# Mutating a minibinder against a DUF4180 protein

The target is a DUF4180 domain-containing protein from the Terrabacteria group, and the sequence here may be just one domain of it. Its binding site is mostly helical, with nonpolar side chains bordered by polar and charged ones.

Target sequence: MELKVVEKNKQRIVEVLSSEVVIKTPQDALDLIAEVGGYEANGVILQEHHFTPDFFELRSGVAGEILLKFSNYRVKMAVIGQFEKYKSNSLRAFIRESNRGREVFFVPDRETAISKIAG

Starting minibinder, 63 residues: LTEEQEEEVERQAERFRRRNGGSAEAAEAAALYLQVKAQQRGFSDDAAAQVPEVVLRSFRRHQ

The binder's helix 1 lies against target A93, R96, E97 and R100. Its helix 2 runs from target N89 and S90, across L58, F94 and L68, to S71, R74 and E103.

All structures and binding changes here are a model's predictions, not measurements. Each design is made from the best one so far, called the reference, and compared with it.

## The two contact helices

What does V36F do in the middle of helix 2? Predicted affinity falls sharply. Phenylalanine reaches target L67, E103 and V104 but gives up valine's packing on L68 and backbone hydrogen bond to S71. The ring may be too bulky to let the helix settle.

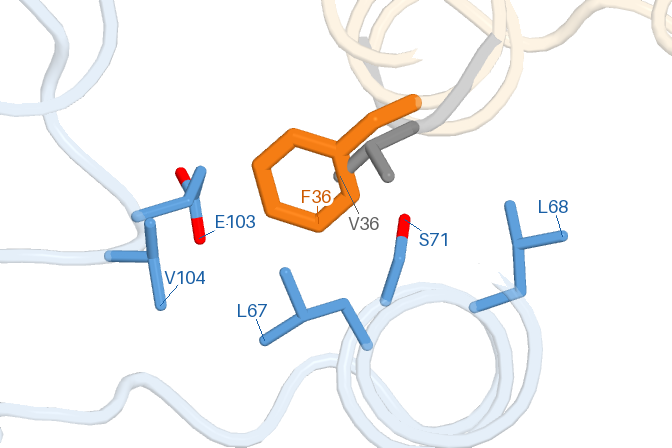
V36F, with the old side chain gray, the new one orange, and target L67, L68, S71, E103 and V104 blue. In every panel, a dashed line is a polar contact in that particular model; only those that persist from model to model count as bonds in the text.

How do Q35Y and Q39R fare together? The design ranks far worse. Both helix 2 glutamines rest on target L68, and binder Q39 also meets target N72. The mutant cannot be placed reliably, leaving the cause open.

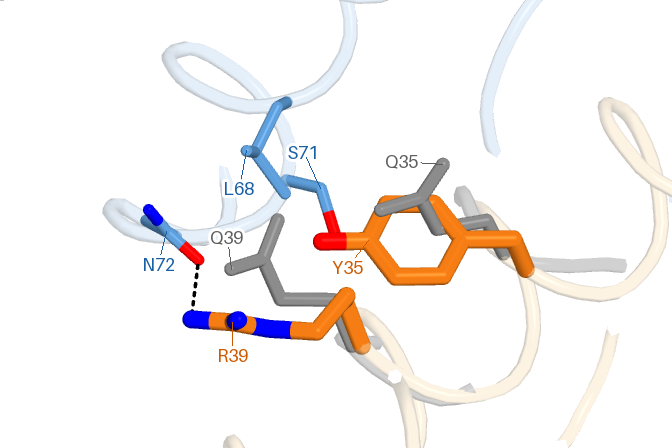
Q35Y and Q39R beside target L68, S71 and N72.

What follows from F16I in helix 1? It is expected to hurt badly. The original ring lies on target A93 and E97, while the mutant has no dependable binding position. A branched side chain may be a poor substitute for that flat surface.

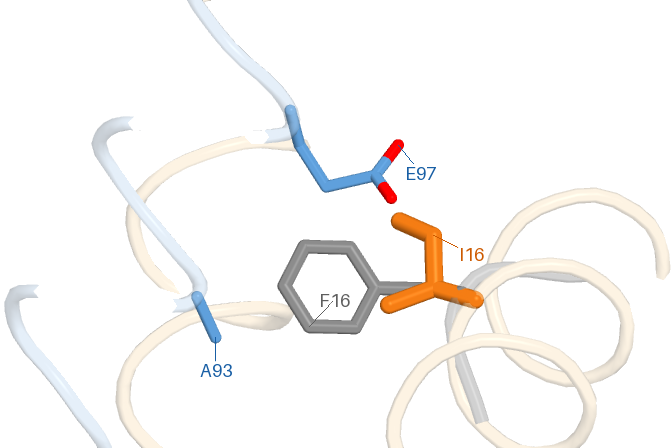
F16I laid onto the reference pose, near target A93 and E97.

How does helix 2 take A29S with V36E? The predicted effect is strongly negative. Alanine sits against target S90, A93 and F94, and valine against L68. Burying polar groups there is plausibly costly, though the mutant's placement is uncertain.

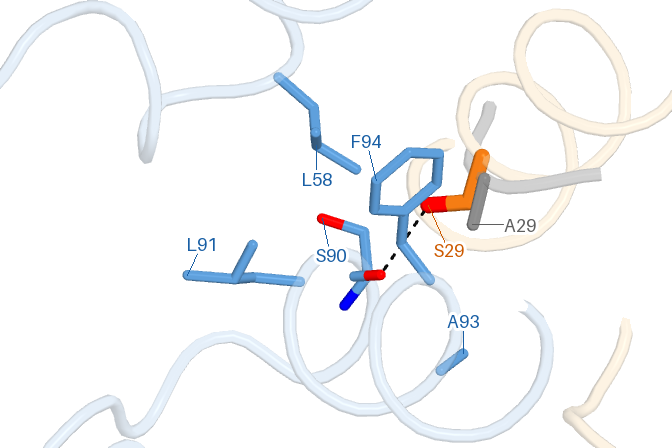
A29S among target L58, S90, A93 and F94.

What about F16K and E25H, one on each helix? Predicted affinity drops steeply, and the binder docks differently. Lysine has no lasting partner, while histidine meets target S71, R74 and E103, far from glutamate's place on N89 and S90. Its new hydrogen bonds belong to a different, poorer arrangement.

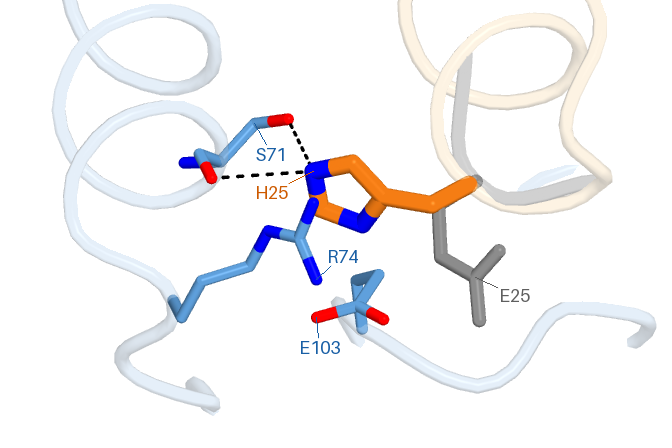
E25H near target S71, R74 and E103, with the old binder laid onto the new pose.

What happens with L32V in helix 2? The design ranks better and becomes the reference. Valine keeps target F94 and lets go of L58. Meanwhile, binder V36 gains target L67, and binder Q39 gains packing on target S71 and a hydrogen bond to N72. The shorter side chain may let the helix seat more closely.

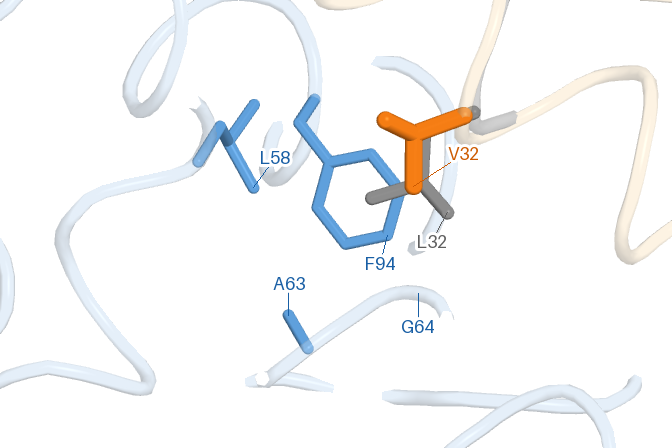
L32V beside target L58, A63, G64 and F94.

How does helix 1 respond to F16R? The mutation is predicted to diminish binding greatly, and no trustworthy pose emerges. As with isoleucine and lysine, the loss of a ring against target A93 and E97 is a likely reason.

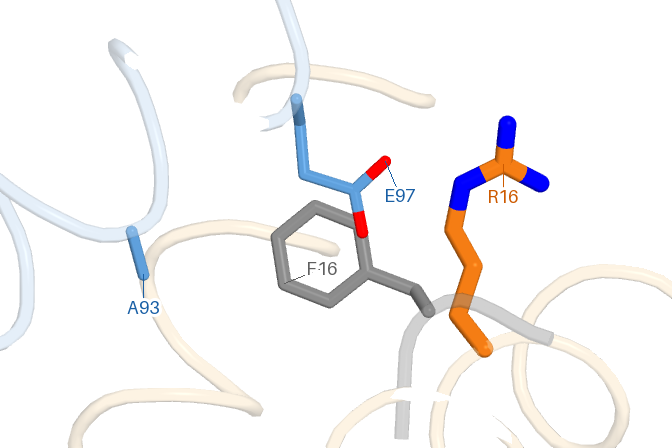
F16R beside target A93 and E97.

What comes of pairing N20I with E28W? The pair ranks much worse. Isoleucine cannot make asparagine's side-chain hydrogen bonds to target R96 and E97, and tryptophan cannot make glutamate's salt bridge to R59. Either loss could matter, but the new geometry is unresolved.

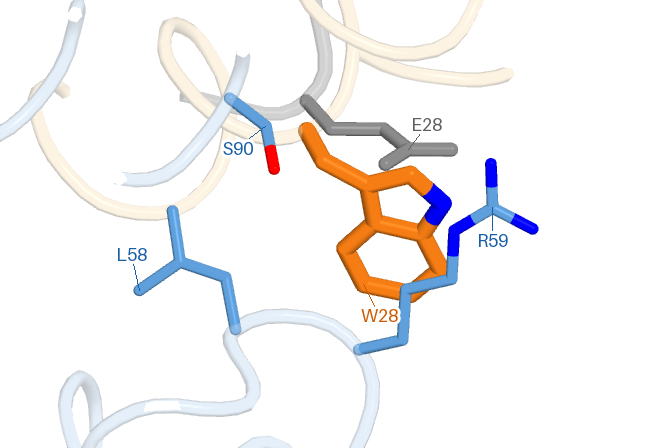
E28W near target L58, R59 and S90.

## Along helix 2

Do Q35W and Q40N help or hurt? They are expected to hurt considerably. Tryptophan adds target G64 to its L68 contact, and asparagine keeps glutamine's partners. However, binder Q39 loses its hydrogen bond to target N72 and its packing on S71, suggesting that local gains disturb the neighbors.

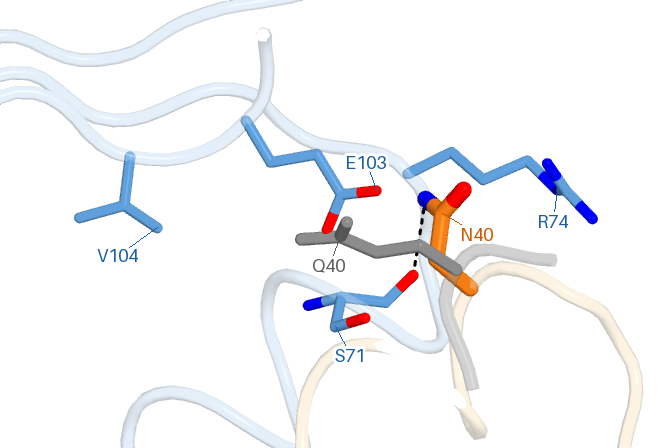
Q40N near target S71, R74 and E103.

What do the adjacent mutations V32F and Y33F bring? Predicted affinity falls a long way, with no reliable docking. Both original residues touch target F94, and tyrosine also meets E97 and S98. Crowding at binder position 32 is plausible, but the missing hydroxyl could also contribute.

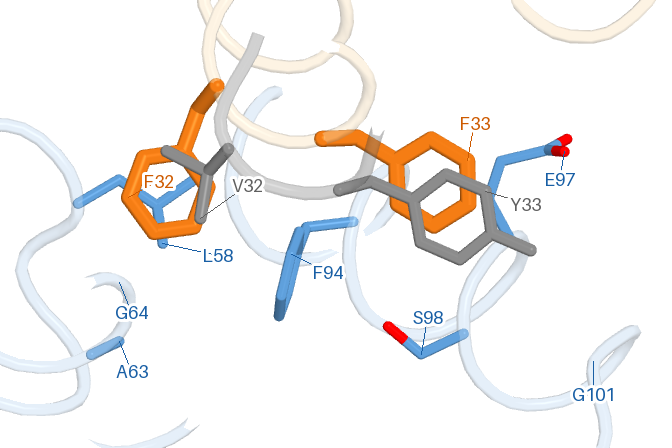
V32F and Y33F near target L58, F94, E97 and S98.

Where does E25S with Q40I rank? It ranks far below the reference. Serine still touches target N89 and S90, but isoleucine, lying on S71 and E103, loses the backbone hydrogen bonds to S71 and R74. The salt bridge from binder E28 to target R59 also disappears.

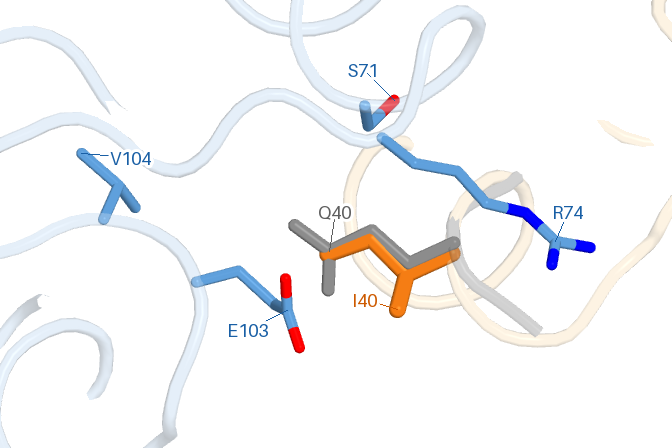
Q40I beside target S71, R74 and E103.

What is the effect of E28I plus A29L? The predicted effect is heavily negative. Isoleucine removes the charge that pairs with target R59, and leucine may overfill alanine's space against S90, A93 and F94. Without a credible pose, both explanations are tentative.

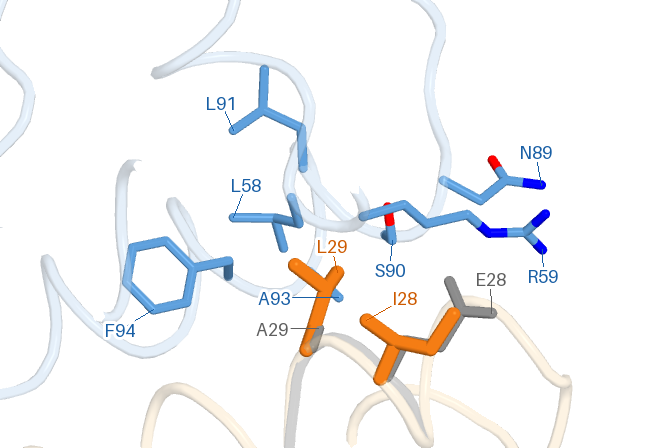
E28I and A29L laid onto the reference pose, near target R59, S90, A93 and F94.

How do two aromatics, E28W and V36Y, perform? They are predicted to weaken binding markedly. Tryptophan touches target R59 without a salt bridge. Tyrosine reaches target F94 and V104 and hydrogen-bonds to S98, but leaves L68. Binder F16 and N20 also come off target A93, so the added bulk may shift the whole interface.

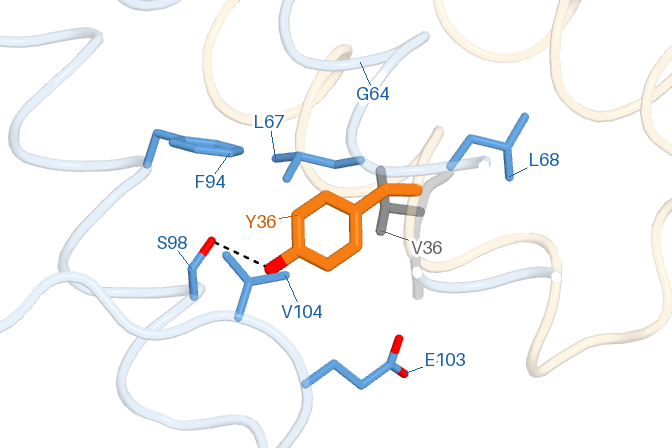
V36Y among target L67, L68, F94, S98 and V104.

What if E28S is combined with D45G in helix 3? The design ranks much worse. Serine loses target R59, and binder A29 loses target A93. Binder position 45 has no stable target contact before or after, though glycine could destabilize its helix.

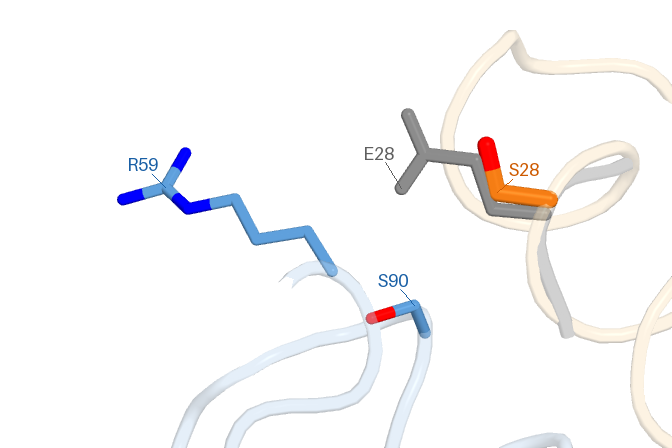
E28S near target R59 and S90.

## The rim and the center

Does the charge-preserving R19K in helix 1 matter? Yes, predicted affinity falls sharply. Lysine keeps the salt bridge to target E97 and stays near the positive R100, but no longer packs against it. Binder F16 and N20 lose target A93, and new helix 3 contacts apparently do not compensate.

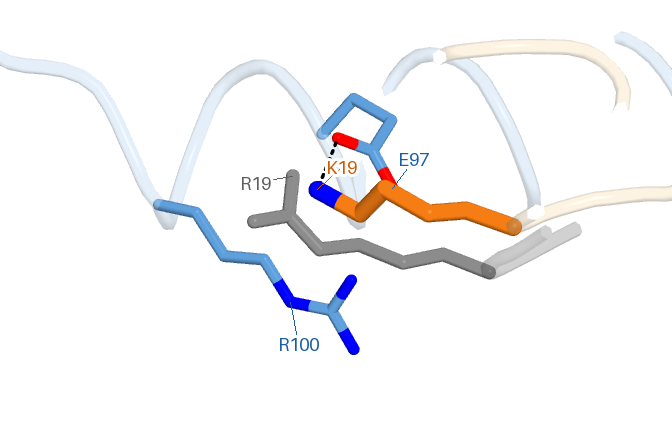
R19K beside target E97 and R100.

What does V32Y do at the center? It is expected to hurt severely. Valine fits against target F94, whereas the tyrosine mutant finds no convincing placement. Together with the leucine and phenylalanine results, this suggests limited room.

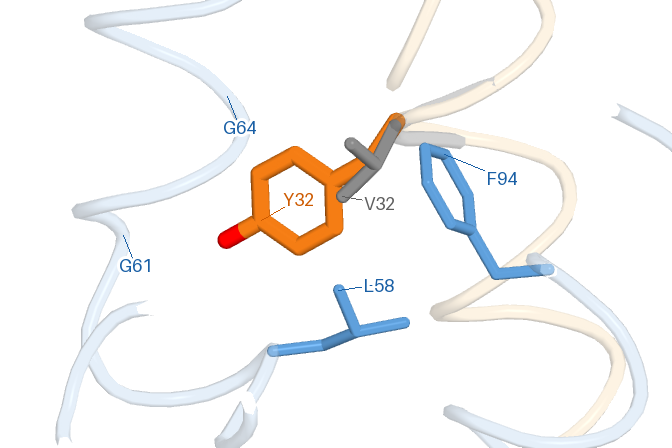
V32Y laid onto the reference pose, near target L58, G61, G64 and F94.

How do E25Y and Q39T, toward opposite ends of helix 2, turn out? The pair ranks far worse. Tyrosine retains target N89 and S90, while threonine loses S71 and the hydrogen bond to N72, perhaps for lack of reach. Helix 1 also sheds packing on target A93 and R100.

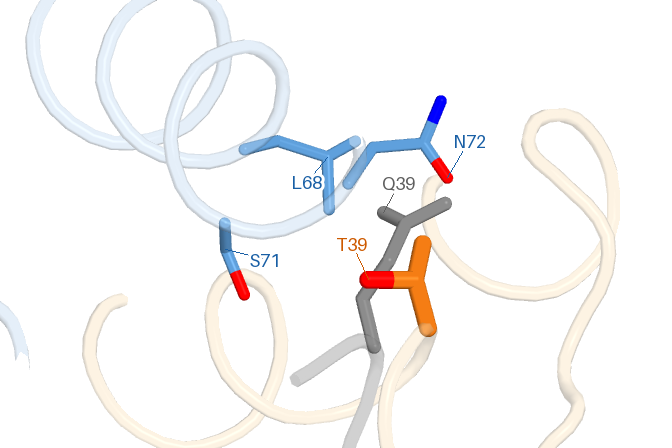
Q39T beside target L68, S71 and N72.

## The end of helix 2 and its loop

What does G42Y change in the binder's loop? Predicted affinity stays about level, and the reference is kept. Glycine only grazes target R74, and tyrosine finds no steady partner. Binder Q40 gains packing on target R74, with no evident benefit.

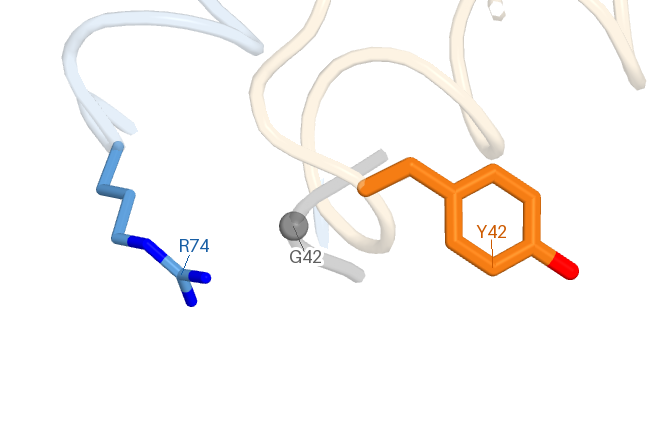
G42Y near target R74.

What results from Q40F with R41N? The pair is predicted to boost binding and is carried forward. Phenylalanine spreads over target S71, R74, K76 and E103, keeping the backbone hydrogen bond to R74, and binder K37 gains a salt bridge to target E103. The ring probably suits the carbon stretches of these charged side chains. Binder position 41 only brushes the target before and after, but neither mutation is tested alone.

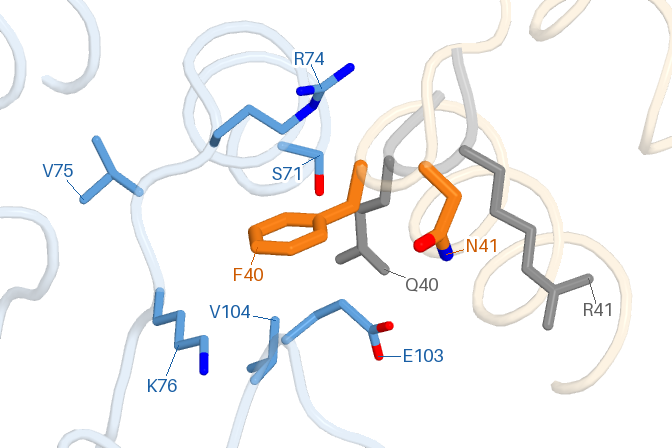
Q40F and R41N near target S71, R74, K76 and E103.

## The whole interface

The best design carries L32V, Q40F and R41N. It ranks far better than the start, with a confidently predicted interface.

Final sequence: LTEEQEEEVERQAERFRRRNGGSAEAAEAAAVYLQVKAQFNGFSDDAAAQVPEVVLRSFRRHQ

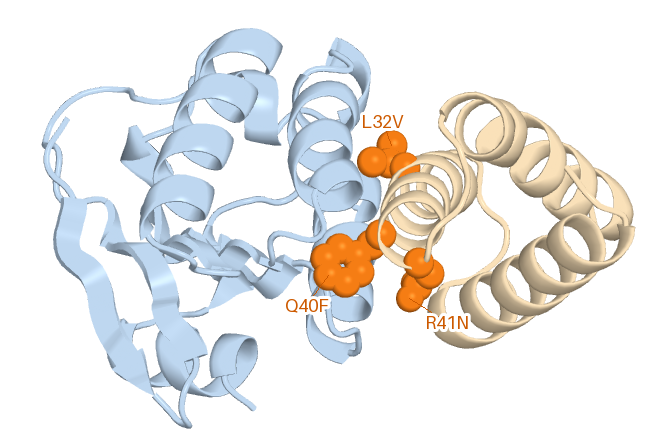
The final complex, with the target pale blue, the binder pale orange and the mutated side chains as orange spheres.

The predictions favor compact nonpolar residues at the binder's center: A29, V32 and V36, alongside Y33, cover target F94, L67 and L68. Farther out they favor flat rings, with binder F16 on target A93 and E97, and binder F40, tested with N41, against target R74, K76 and E103.

Around this packing, they favor keeping the binder's polar pairings: R19 with target E97, N20 with target R96 and E97, E28 with target R59, K37 with target E103, and Q39 with target N72. They disfavor aromatics at binder positions 32 and 36, the tested replacements for F16, and even lysine at 19. Every design lacking E28 also ranks far worse, although each carries a second mutation. Extra contacts are seldom expected to help when they displace existing ones.